The target is a bacterial protein containing a CENP-V/GFA domain. Its site combines hydrophobic side chains from strands and a helix with loops that offer backbone hydrogen-bonding groups. The binder is a nanobody.

Target sequence: MSDFTLEGGCQCGAIRYRLTAPPLMAYACHCSECRRTTASAFGVSCAVLQDTMEITRGTLKRIDWEVESGAHRYGEFCGACGSRIRNGDVPSRGVFSLRAGTLDDQQWAEPVAHTWLSSKVGWFSVPDDALTFDAQPTDYTPIIEAYQKRRGLA

Starting nanobody: QVKLEESGGGLVQAGGSLRLSCAASERSVVKYDMAWFRQAPGAEREFVAVIYSYYGGTYYADSVKGRFTISRDNAKVTVYLQMNNLKREDTAVYFCAVGKVTNFSVDEDEFDYWGQGTQVTVSS

A model of the two together, with the target as the first chain:
Amino acid sequence: MSDFTLEGGCQCGAIRYRLTAPPLMAYACHCSECRRTTASAFGVSCAVLQDTMEITRGTLKRIDWEVESGAHRYGEFCGACGSRIRNGDVPSRGVFSLRAGTLDDQQWAEPVAHTWLSSKVGWFSVPDDALTFDAQPTDYTPIIEAYQKRRGLA
Amino acid sequence: QVKLEESGGGLVQAGGSLRLSCAASERSVVKYDMAWFRQAPGAEREFVAVIYSYYGGTYYADSVKGRFTISRDNAKVTVYLQMNNLKREDTAVYFCAVGKVTNFSVDEDEFDYWGQGTQVTVSS
């Protein structure tokens, strides 16, 4: 990945970032937490290795919370406009869940998989060619491979 | 049947260095995430470092960040842990682990294959 670059940022421009490697995958999560944090029917995210994402302008603000299972999560956002940039787990797992709508080039945001369909709103229909999961996937390999193929990386 | 064999442990003075190796019996392991865990006497086994199968991504426990480096050689089907500036708190049995699926987890329950461990003892 000698010179890969992909940029994005918040609504107001106070936060900018750069990816130095492609996302591992893009997916849509239909769980109730993702609906609430995005104020939408589902959240679209890219899984990104933390070492490949650089903040190039501004400093993210952070909020932490615990879900009902006891897992600890965090979200990072622009303090000026509120745009959520990325989420992660505590302890960190070396991967960010990047809010895909913040990418400048939206080709990279197209989800190949829809997860947590057991919580999907009734008025949305999943594309016929998407990988589907009723809950959290236990193996992301099929999703990563489908994404790499769609983006011409494999 | 994947078998993992650690080597490189031993006795070292505080501030010293050691390099651990973990050789895998099957080439299929190059497609998997590889990790090091450690267990001190009387303690639970804890995560040390992982190297993911994609893009060479790594992640480290806070206690070792900046001092330890995980790497791998896919031709030799071997994962390494370079440990620098060792401290007494690093004394433990170090285990190599391999996870068959990609789920970006550092929890030990998500790793399928384990070595027997190699002892690292840091003296002052």
């Amino acid at each position: 990945m000698s010179d890969f670059t992909l940029e994005g940022g918040c609504q107001c421009g106070a936060i900018r970032y750069r990816l130095t490697a492609p996302p591992l995958m893009a997916y849509a999560c239909h769980c109730s937490e993702c609906r609430r944090t995005t104020a939408s029917a589902f959240g679209v995210s890219c899984a990104v290795l933390q070492d490949t994402m650089e903040i190039t302008r501004g400093t993210l603000k952070r909020i932490d919370w615990e879900v009902e299972s006891g897992a600890h999560r965090y979200g990072e956002f622009c303090g000026a406009c509120g745009s959520r940039i990325r989420n992660g787990d505590v302890p960190s797992r070396g991967v960010f869940s990047l809010r895909a709508g913040t990418l400048d080039d939206q080709q990279w945001a197209e989800p190949v998989a829809h997860t947590w369909l057991s919580s999907k709103v009734g008025w949305f229909s999943v594309p016929d060619d998407a990988l589907t999961f009723d809950a959290q996937p236990t193996d992301y390999t099929p999703i990563i491979e489908a994404y790499q193929k769609r983006r011409g990386l494999a | 049947q994947v078998k993992l064999e650690e080597s490189g442990g031993g006795l070292v003075q505080a501030g010293g260095s050691l390099r651990l190796s973990c050789a895998a019996s099957e080439r299929s392991v190059v497609k998997y995430d590889m990790a090091w865990f450690r267990q001190a006497p009387g303690a639970e086994r804890e995560f040390v470092a992982v190297i993911y199968s994609y893009y060479g991504g790594t992640y480290y426990a806070d206690s070792v960040k900046g001092r330890f480096t995980i790497s791998r050689d896919n031709a030799k089907v071997t994962v390494y842990l370079q440990m620098n500036n060792l401290k007494r708190e690093d004394t433990a049995v170090y285990f190599c682990a391999v996870g068959k699926v990609t789920n970006f987890s550092v929890d030990e329950d998500e790793f399928d294959y384990w070595g027997q461990g190699t002892q690292v003892t840091v003296s002052s």

Numbering is sequential along each chain and follows no antibody scheme. All structures and binding changes here are computational predictions, not experimental observations. Each round makes one or more swaps in the incumbent, the best nanobody so far.

## Round 1

The swap p.Tyr54Arg in CDR2 is expected to reduce affinity sharply. The tyrosine rests against target Leu24 and Ile144, whereas the arginine variant cannot be placed reliably. A charged side chain probably suits this hydrophobic patch poorly.

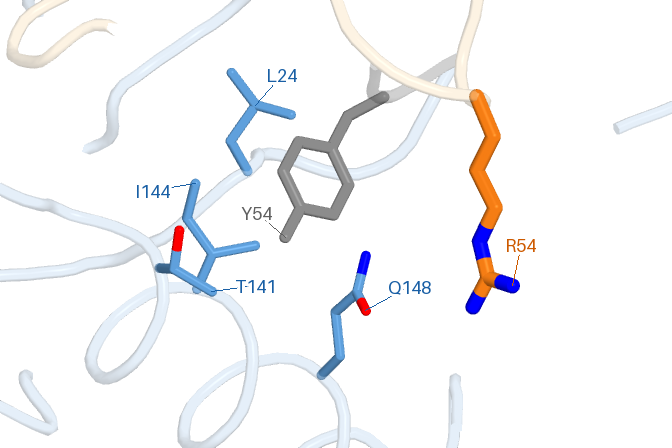
The p.Tyr54Arg variant is laid onto the earlier pose, with the old side chain gray, the new one orange, and target Leu24, Thr141, Ile144 and Gln148 blue. In every panel, a dashed line is a polar contact in that particular model; the discussion ignores those that don't recur across predictions.

## Round 2

With p.Gly57Tyr in CDR2, the design scores below the incumbent. Glycine only grazes target Leu49, while tyrosine lies against Ala21, Leu24 and Leu49 and hydrogen-bonds to the Pro22 backbone. However, binder Tyr55 trades target Pro22 and Leu24 for packing against Gln148 and Leu153, and binder Tyr52 loses its bond to target Arg93. The added ring seems to displace its neighbours.

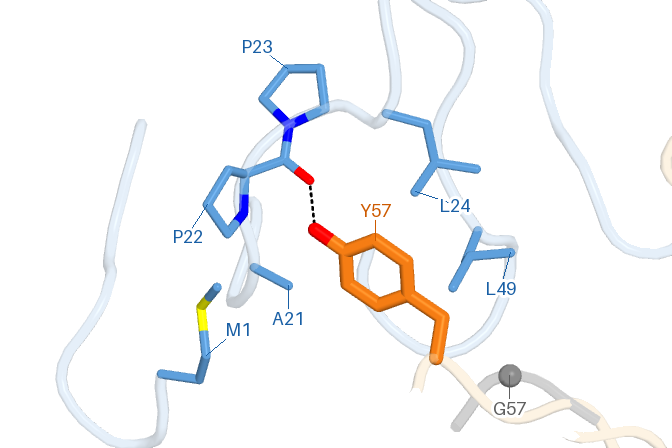
Shown is p.Gly57Tyr beside target Ala21, Pro22, Leu24 and Leu49.

## Round 3

In CDR3, p.Thr102Gln is expected to hurt considerably. The threonine's backbone hydrogen-bonds to target Asp139 and to the backbone of Tyr140. Glutamine yields no dependable pose, perhaps because a longer side chain fits badly where the chains approach so closely.

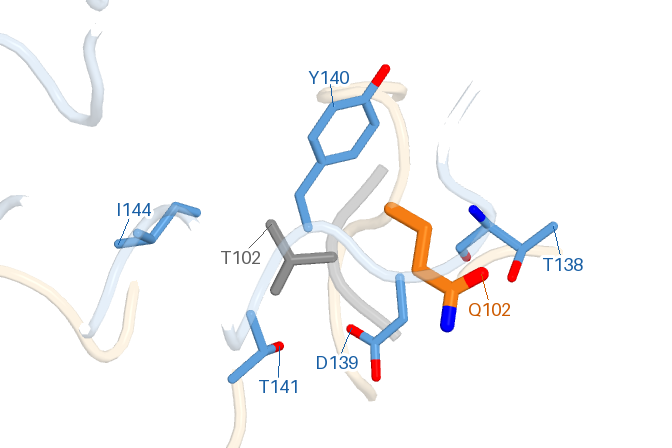
Target Asp139, Tyr140, Thr141 and Ile144 appear with p.Thr102Gln.

## Round 4

Together, p.Tyr54Arg, p.Asn103Tyr and p.Phe104Asp score far below the incumbent. In CDR3, Asn103 only brushes target Thr138 and Tyr140, but Phe104 nestles among target Leu24, Val95, Tyr140 and Ile144. The variant's placement is uncertain. Burying aspartate there would probably be costly, but p.Tyr54Arg alone already causes a large drop, so the other swaps cannot be judged.

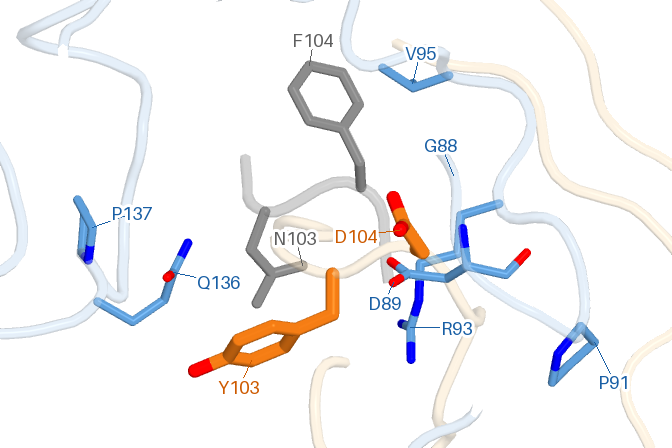
Laid onto the earlier pose, p.Phe104Asp and p.Asn103Tyr appear near target Pro91, Arg93 and Val95.

## Round 5

The CDR3 swap p.Phe111Tyr is expected to enhance affinity and is carried forward. It adds a hydroxyl to the ring, but neither residue touches the target consistently, so the contacts do not explain the gain.

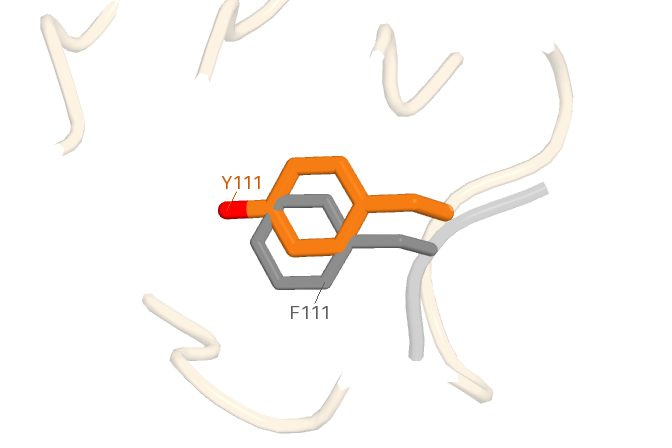
The swap p.Phe111Tyr is shown, with no target residue close enough to draw.

## Round 6

With p.Thr102Met, affinity is expected to fall steeply. In this incumbent, Thr102 also hydrogen-bonds to target Thr141. Methionine keeps the backbone bonds to Asp139 and Tyr140 and leans on Thr141 and Ile144, but gives up that additional bond. Among other shifts, binder Phe104 loses its backbone bond to target Arg93. Hydrophobic bulk appears to be a poor substitute for a short side chain with a hydroxyl.

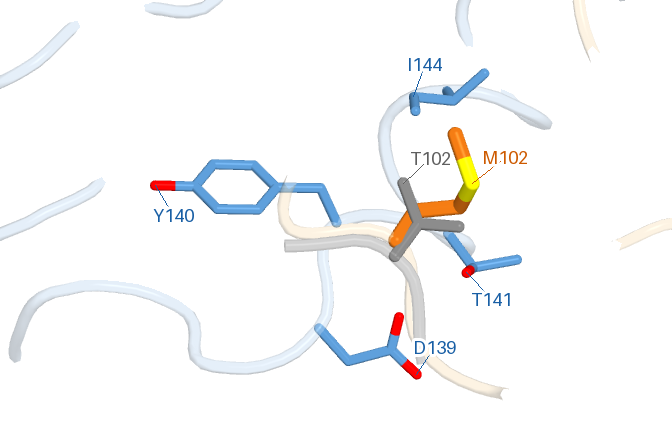
Shown is p.Thr102Met with target Asp139, Tyr140, Thr141 and Ile144.

## Round 7

At the same position, p.Thr102Tyr scores far below the incumbent. No reliable pose emerges to compare with threonine's bonds to target Asp139, Tyr140 and Thr141. Tyrosine also has a hydroxyl, but its large ring presumably holds it too far out to serve.

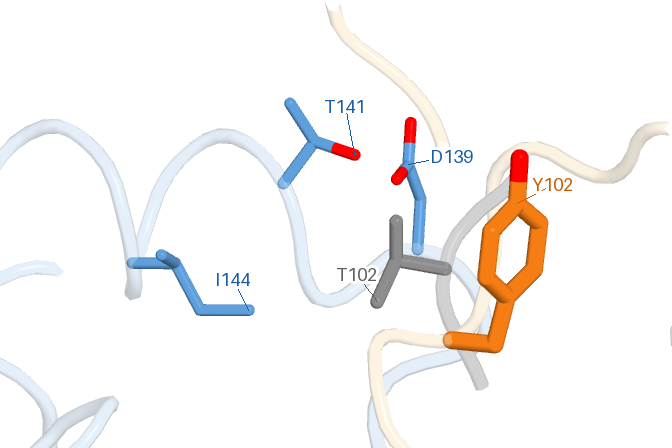
Target Asp139, Thr141 and Ile144 are drawn around p.Thr102Tyr.

## Round 8

In CDR2, p.Tyr52Leu is expected to reduce affinity greatly. Tyrosine hydrogen-bonds to the backbone of target Arg93, and the leucine variant has no well-defined placement. Losing the hydroxyl, the ring that positions it, or both may be responsible.

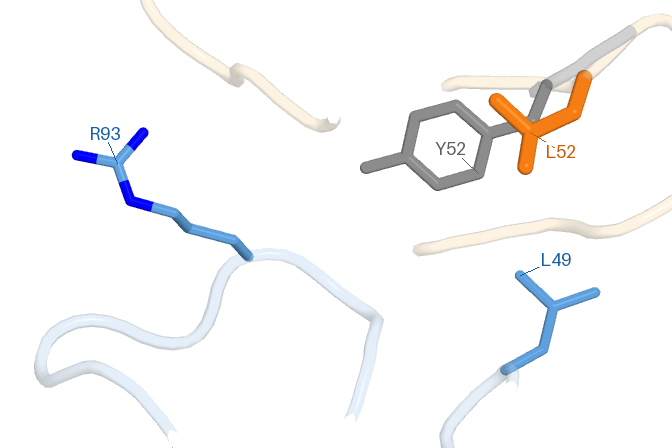
The swap p.Tyr52Leu appears beside target Leu49 and Arg93.

## Round 9

In CDR3, p.Val101Lys is expected to help, and it joins the incumbent. Both residues lie against target Asp139, where lysine's positive charge plausibly complements the carboxylate, although no salt bridge is modelled. Binder Thr102 gains a backbone bond to target Thr141 and contact with Ile144, while binder Tyr55 picks up target Ala21.

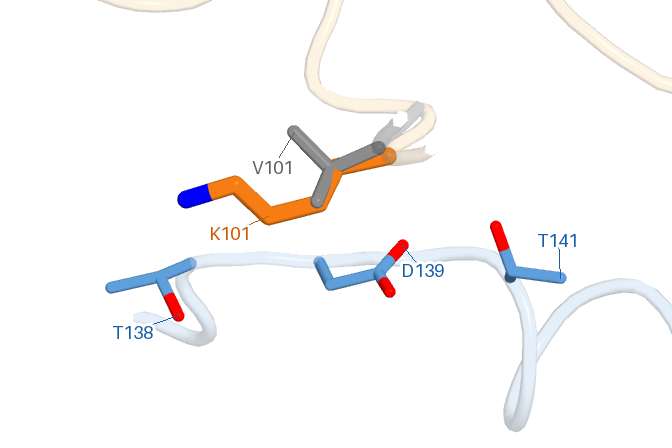
Shown is p.Val101Lys near target Thr138, Asp139 and Thr141.

## Round 10

The CDR2 swap p.Tyr59Thr scores far below the incumbent. Tyrosine covers target Arg93 and Gly94, whereas threonine reaches only Arg93. Binder Val106 also leaves Arg93, and binder Tyr55 leaves target Ala21. A broad ring probably spans the Arg93 loop better than a short branch does.

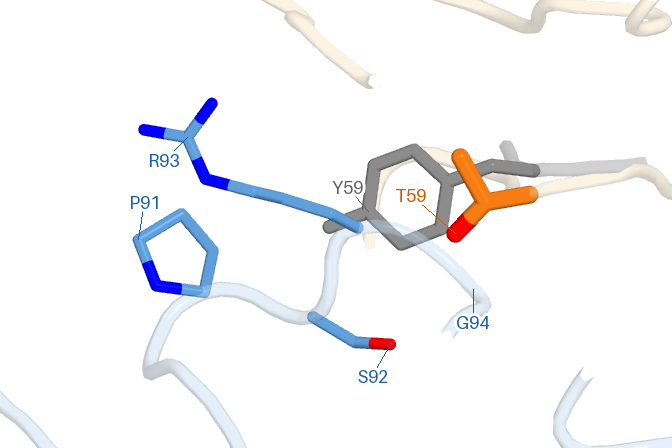
The target loop from Pro91 to Gly94 appears with p.Tyr59Thr.

## Round 11

Introducing p.Tyr52Glu is expected to hurt badly. The variant cannot be positioned with confidence. Charged glutamate cannot donate a hydrogen bond as tyrosine can, so this result, like leucine's, suggests that the link to the target Arg93 backbone matters.

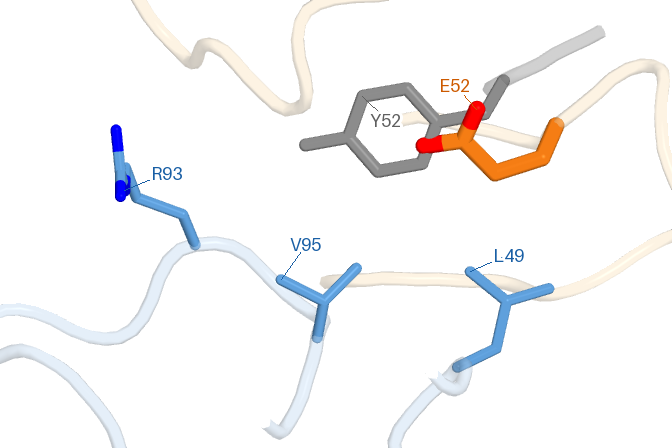
Target Leu49, Arg93 and Val95 are drawn with p.Tyr52Glu.

## Round 12

With p.Lys100Thr in CDR3, the design scores about level with the incumbent, which keeps its lysine. That lysine only skims target Thr141, and threonine makes no lasting contact. Although binder Val106 loses touch with target Arg93, position 100 seems peripheral.

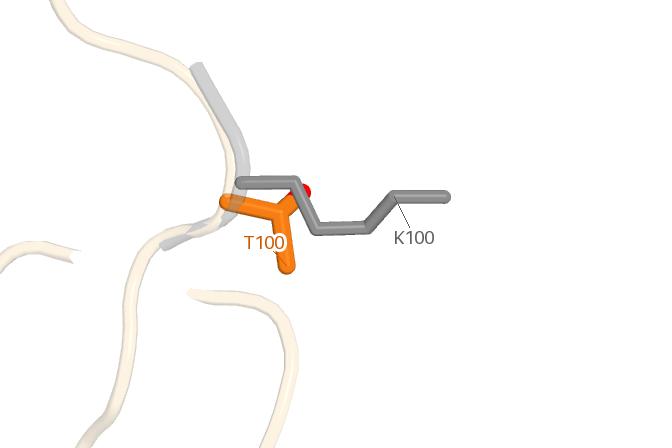
Shown is p.Lys100Thr, with no target residue near enough to include.

## Round 13

Combined, p.Ser53Arg, p.Asn103Ser and p.Val106Ile are expected to enhance affinity, and all are kept. In CDR2, Arg53 just reaches target Thr141, where serine had no stable contact. In CDR3, Asn103 had come to bond to the target Thr138 backbone and rest on Tyr140, and serine only brushes both. Ile106, like valine, sits against target Arg93.

Elsewhere, binder Thr58 gains a hydrogen bond to target Asp51, binder Thr102 meets the target's Tyr140 in a new packing contact, and binder Tyr54 leaves target Gln148. No single swap can be credited.

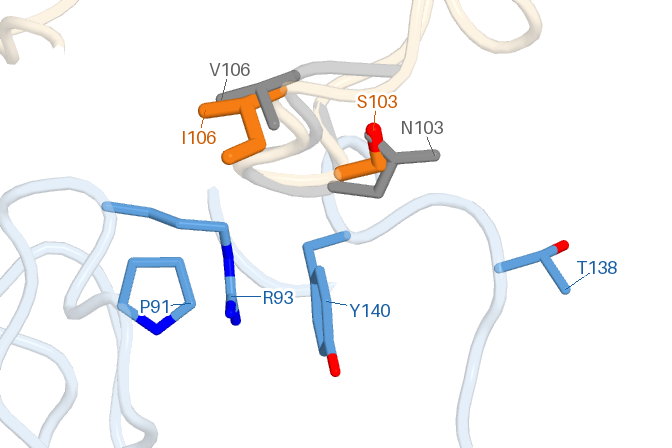
The swaps p.Asn103Ser and p.Val106Ile appear with target Pro91, Arg93, Thr138 and Tyr140.

## Round 14

The set p.Tyr55Ser, p.Tyr59His and p.Ile106Val scores far below the incumbent. In CDR2, Tyr55 spreads across target Met1, Ala21, Pro22, Leu24 and Leu49, and serine holds none of them. His59 keeps target Arg93 and Gly94 and adds Ser92, while Val106 lets go of Arg93. Binder Thr102 also loses packing and a bond to target Thr141. Uncovering the hydrophobic patch is a likely cause, though it is not tested alone.

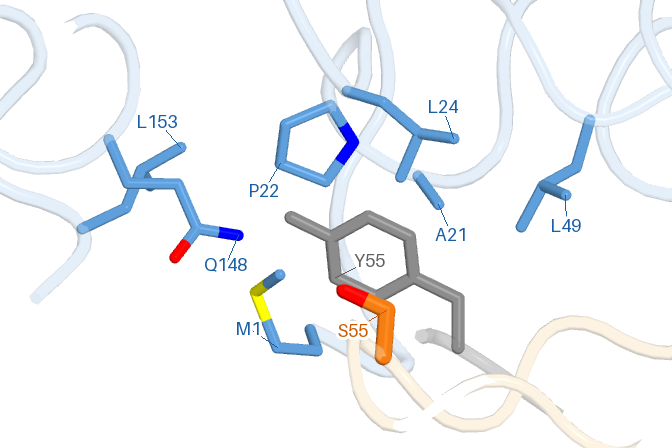
Shown is p.Tyr55Ser with target Met1, Ala21, Pro22, Leu24 and Leu49.

## Round 15

The CDR3 swap p.Gly99Leu scores above the incumbent and is retained. Neither residue has a persistent target contact, and binder Thr102 loses its contact with target Ile144. The contacts leave the gain unexplained, though replacing a flexible glycine might steady the loop.

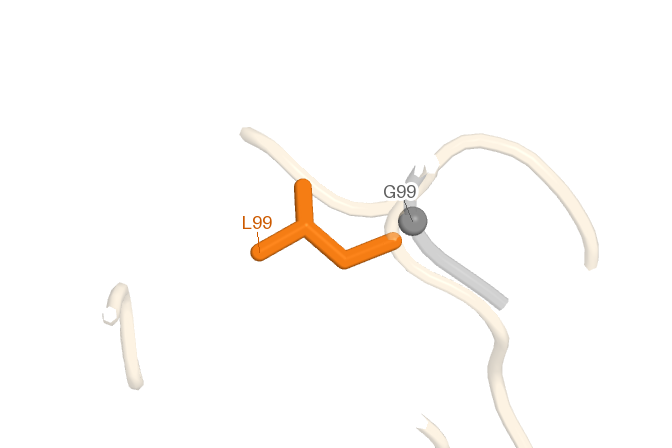
The swap p.Gly99Leu is drawn, with no target residue within range.

## Round 16

With p.Gly57Trp, affinity is expected to drop markedly. Where glycine scarcely meets target Leu49, tryptophan presses against Ala21, Leu49 and Thr52. Binder Tyr59 gains contact with target Ser92, but binder Tyr55 loses target Ala21, Pro22 and Leu49. As with tyrosine at this position, the ring seems to compete with Tyr55 for the same surface.

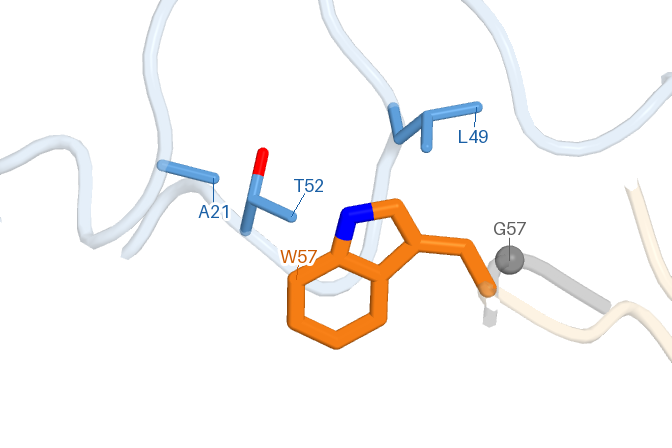
Target Ala21, Leu49 and Thr52 appear beside p.Gly57Trp.

## Round 17

Together, the CDR2 swaps p.Tyr55Trp, p.Gly57Trp and p.Thr58His are expected to hurt substantially. Trp55 keeps target Met1, Pro22 and Leu24 but loses Ala21 and Leu49, which Trp57 now covers along with Leu24 and Thr52. His58, like threonine, only grazes target Asp51. Binder Phe104 gains target Ile144 but loses its backbone bond to Arg93. Since p.Gly57Trp alone also scores far lower, the effect of the other swaps is unclear.

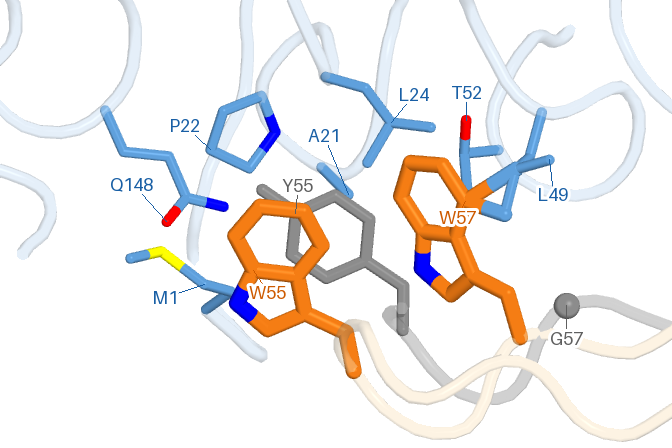
The swaps p.Tyr55Trp and p.Gly57Trp appear with target Met1, Ala21, Pro22, Leu24, Leu49 and Thr52.

## The resulting design

The overall best is the incumbent from round 15, carrying p.Ser53Arg, p.Gly99Leu, p.Val101Lys, p.Asn103Ser, p.Val106Ile and p.Phe111Tyr. It scores far above the starting nanobody, and its interface is predicted with confidence.

Final nanobody: QVKLEESGGGLVQAGGSLRLSCAASERSVVKYDMAWFRQAPGAEREFVAVIYRYYGGTYYADSVKGRFTISRDNAKVTVYLQMNNLKREDTAVYFCAVLKKTSFSIDEDEYDYWGQGTQVTVSS

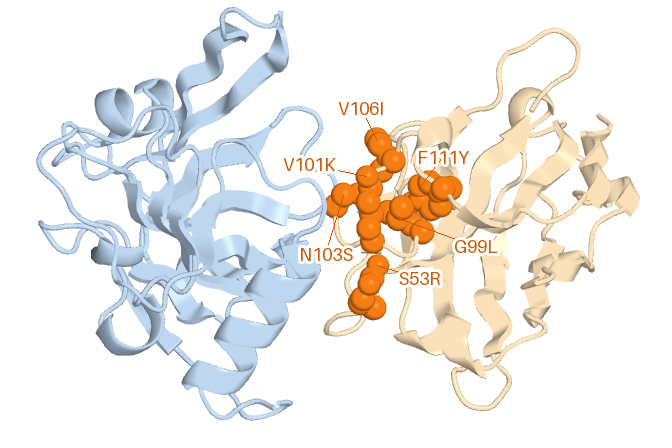
The whole final complex shows the target in pale blue and the binder in pale orange, with side chains that differ from the start as orange spheres.

## What this target wants

The predictions favor aromatic side chains over the hydrophobic surface around target Leu24. Binder Tyr54 extends from there to Ile144, Tyr55 to Met1, Ala21, Pro22 and Leu49, and Phe104 to Val95 and Tyr140. At the target's Arg93 loop, they favor a hydrogen-bonding tyrosine at binder position 52 and a broad ring at 59, accompanied by Ile106 and by backbone bonds from Ser103 and Phe104.

Along target Asp139 to Thr141, the preference is for a small, hydroxyl-bearing threonine at binder position 102 and a positively charged lysine at 101. Binder Leu99 and Tyr111 are expected to help without steady target contact.

The predictions argue against arginine at binder position 54, leucine or glutamate at 52, threonine at 59, larger side chains at 102, and rings in place of Gly57, whose new contacts appear to come at the expense of Tyr55.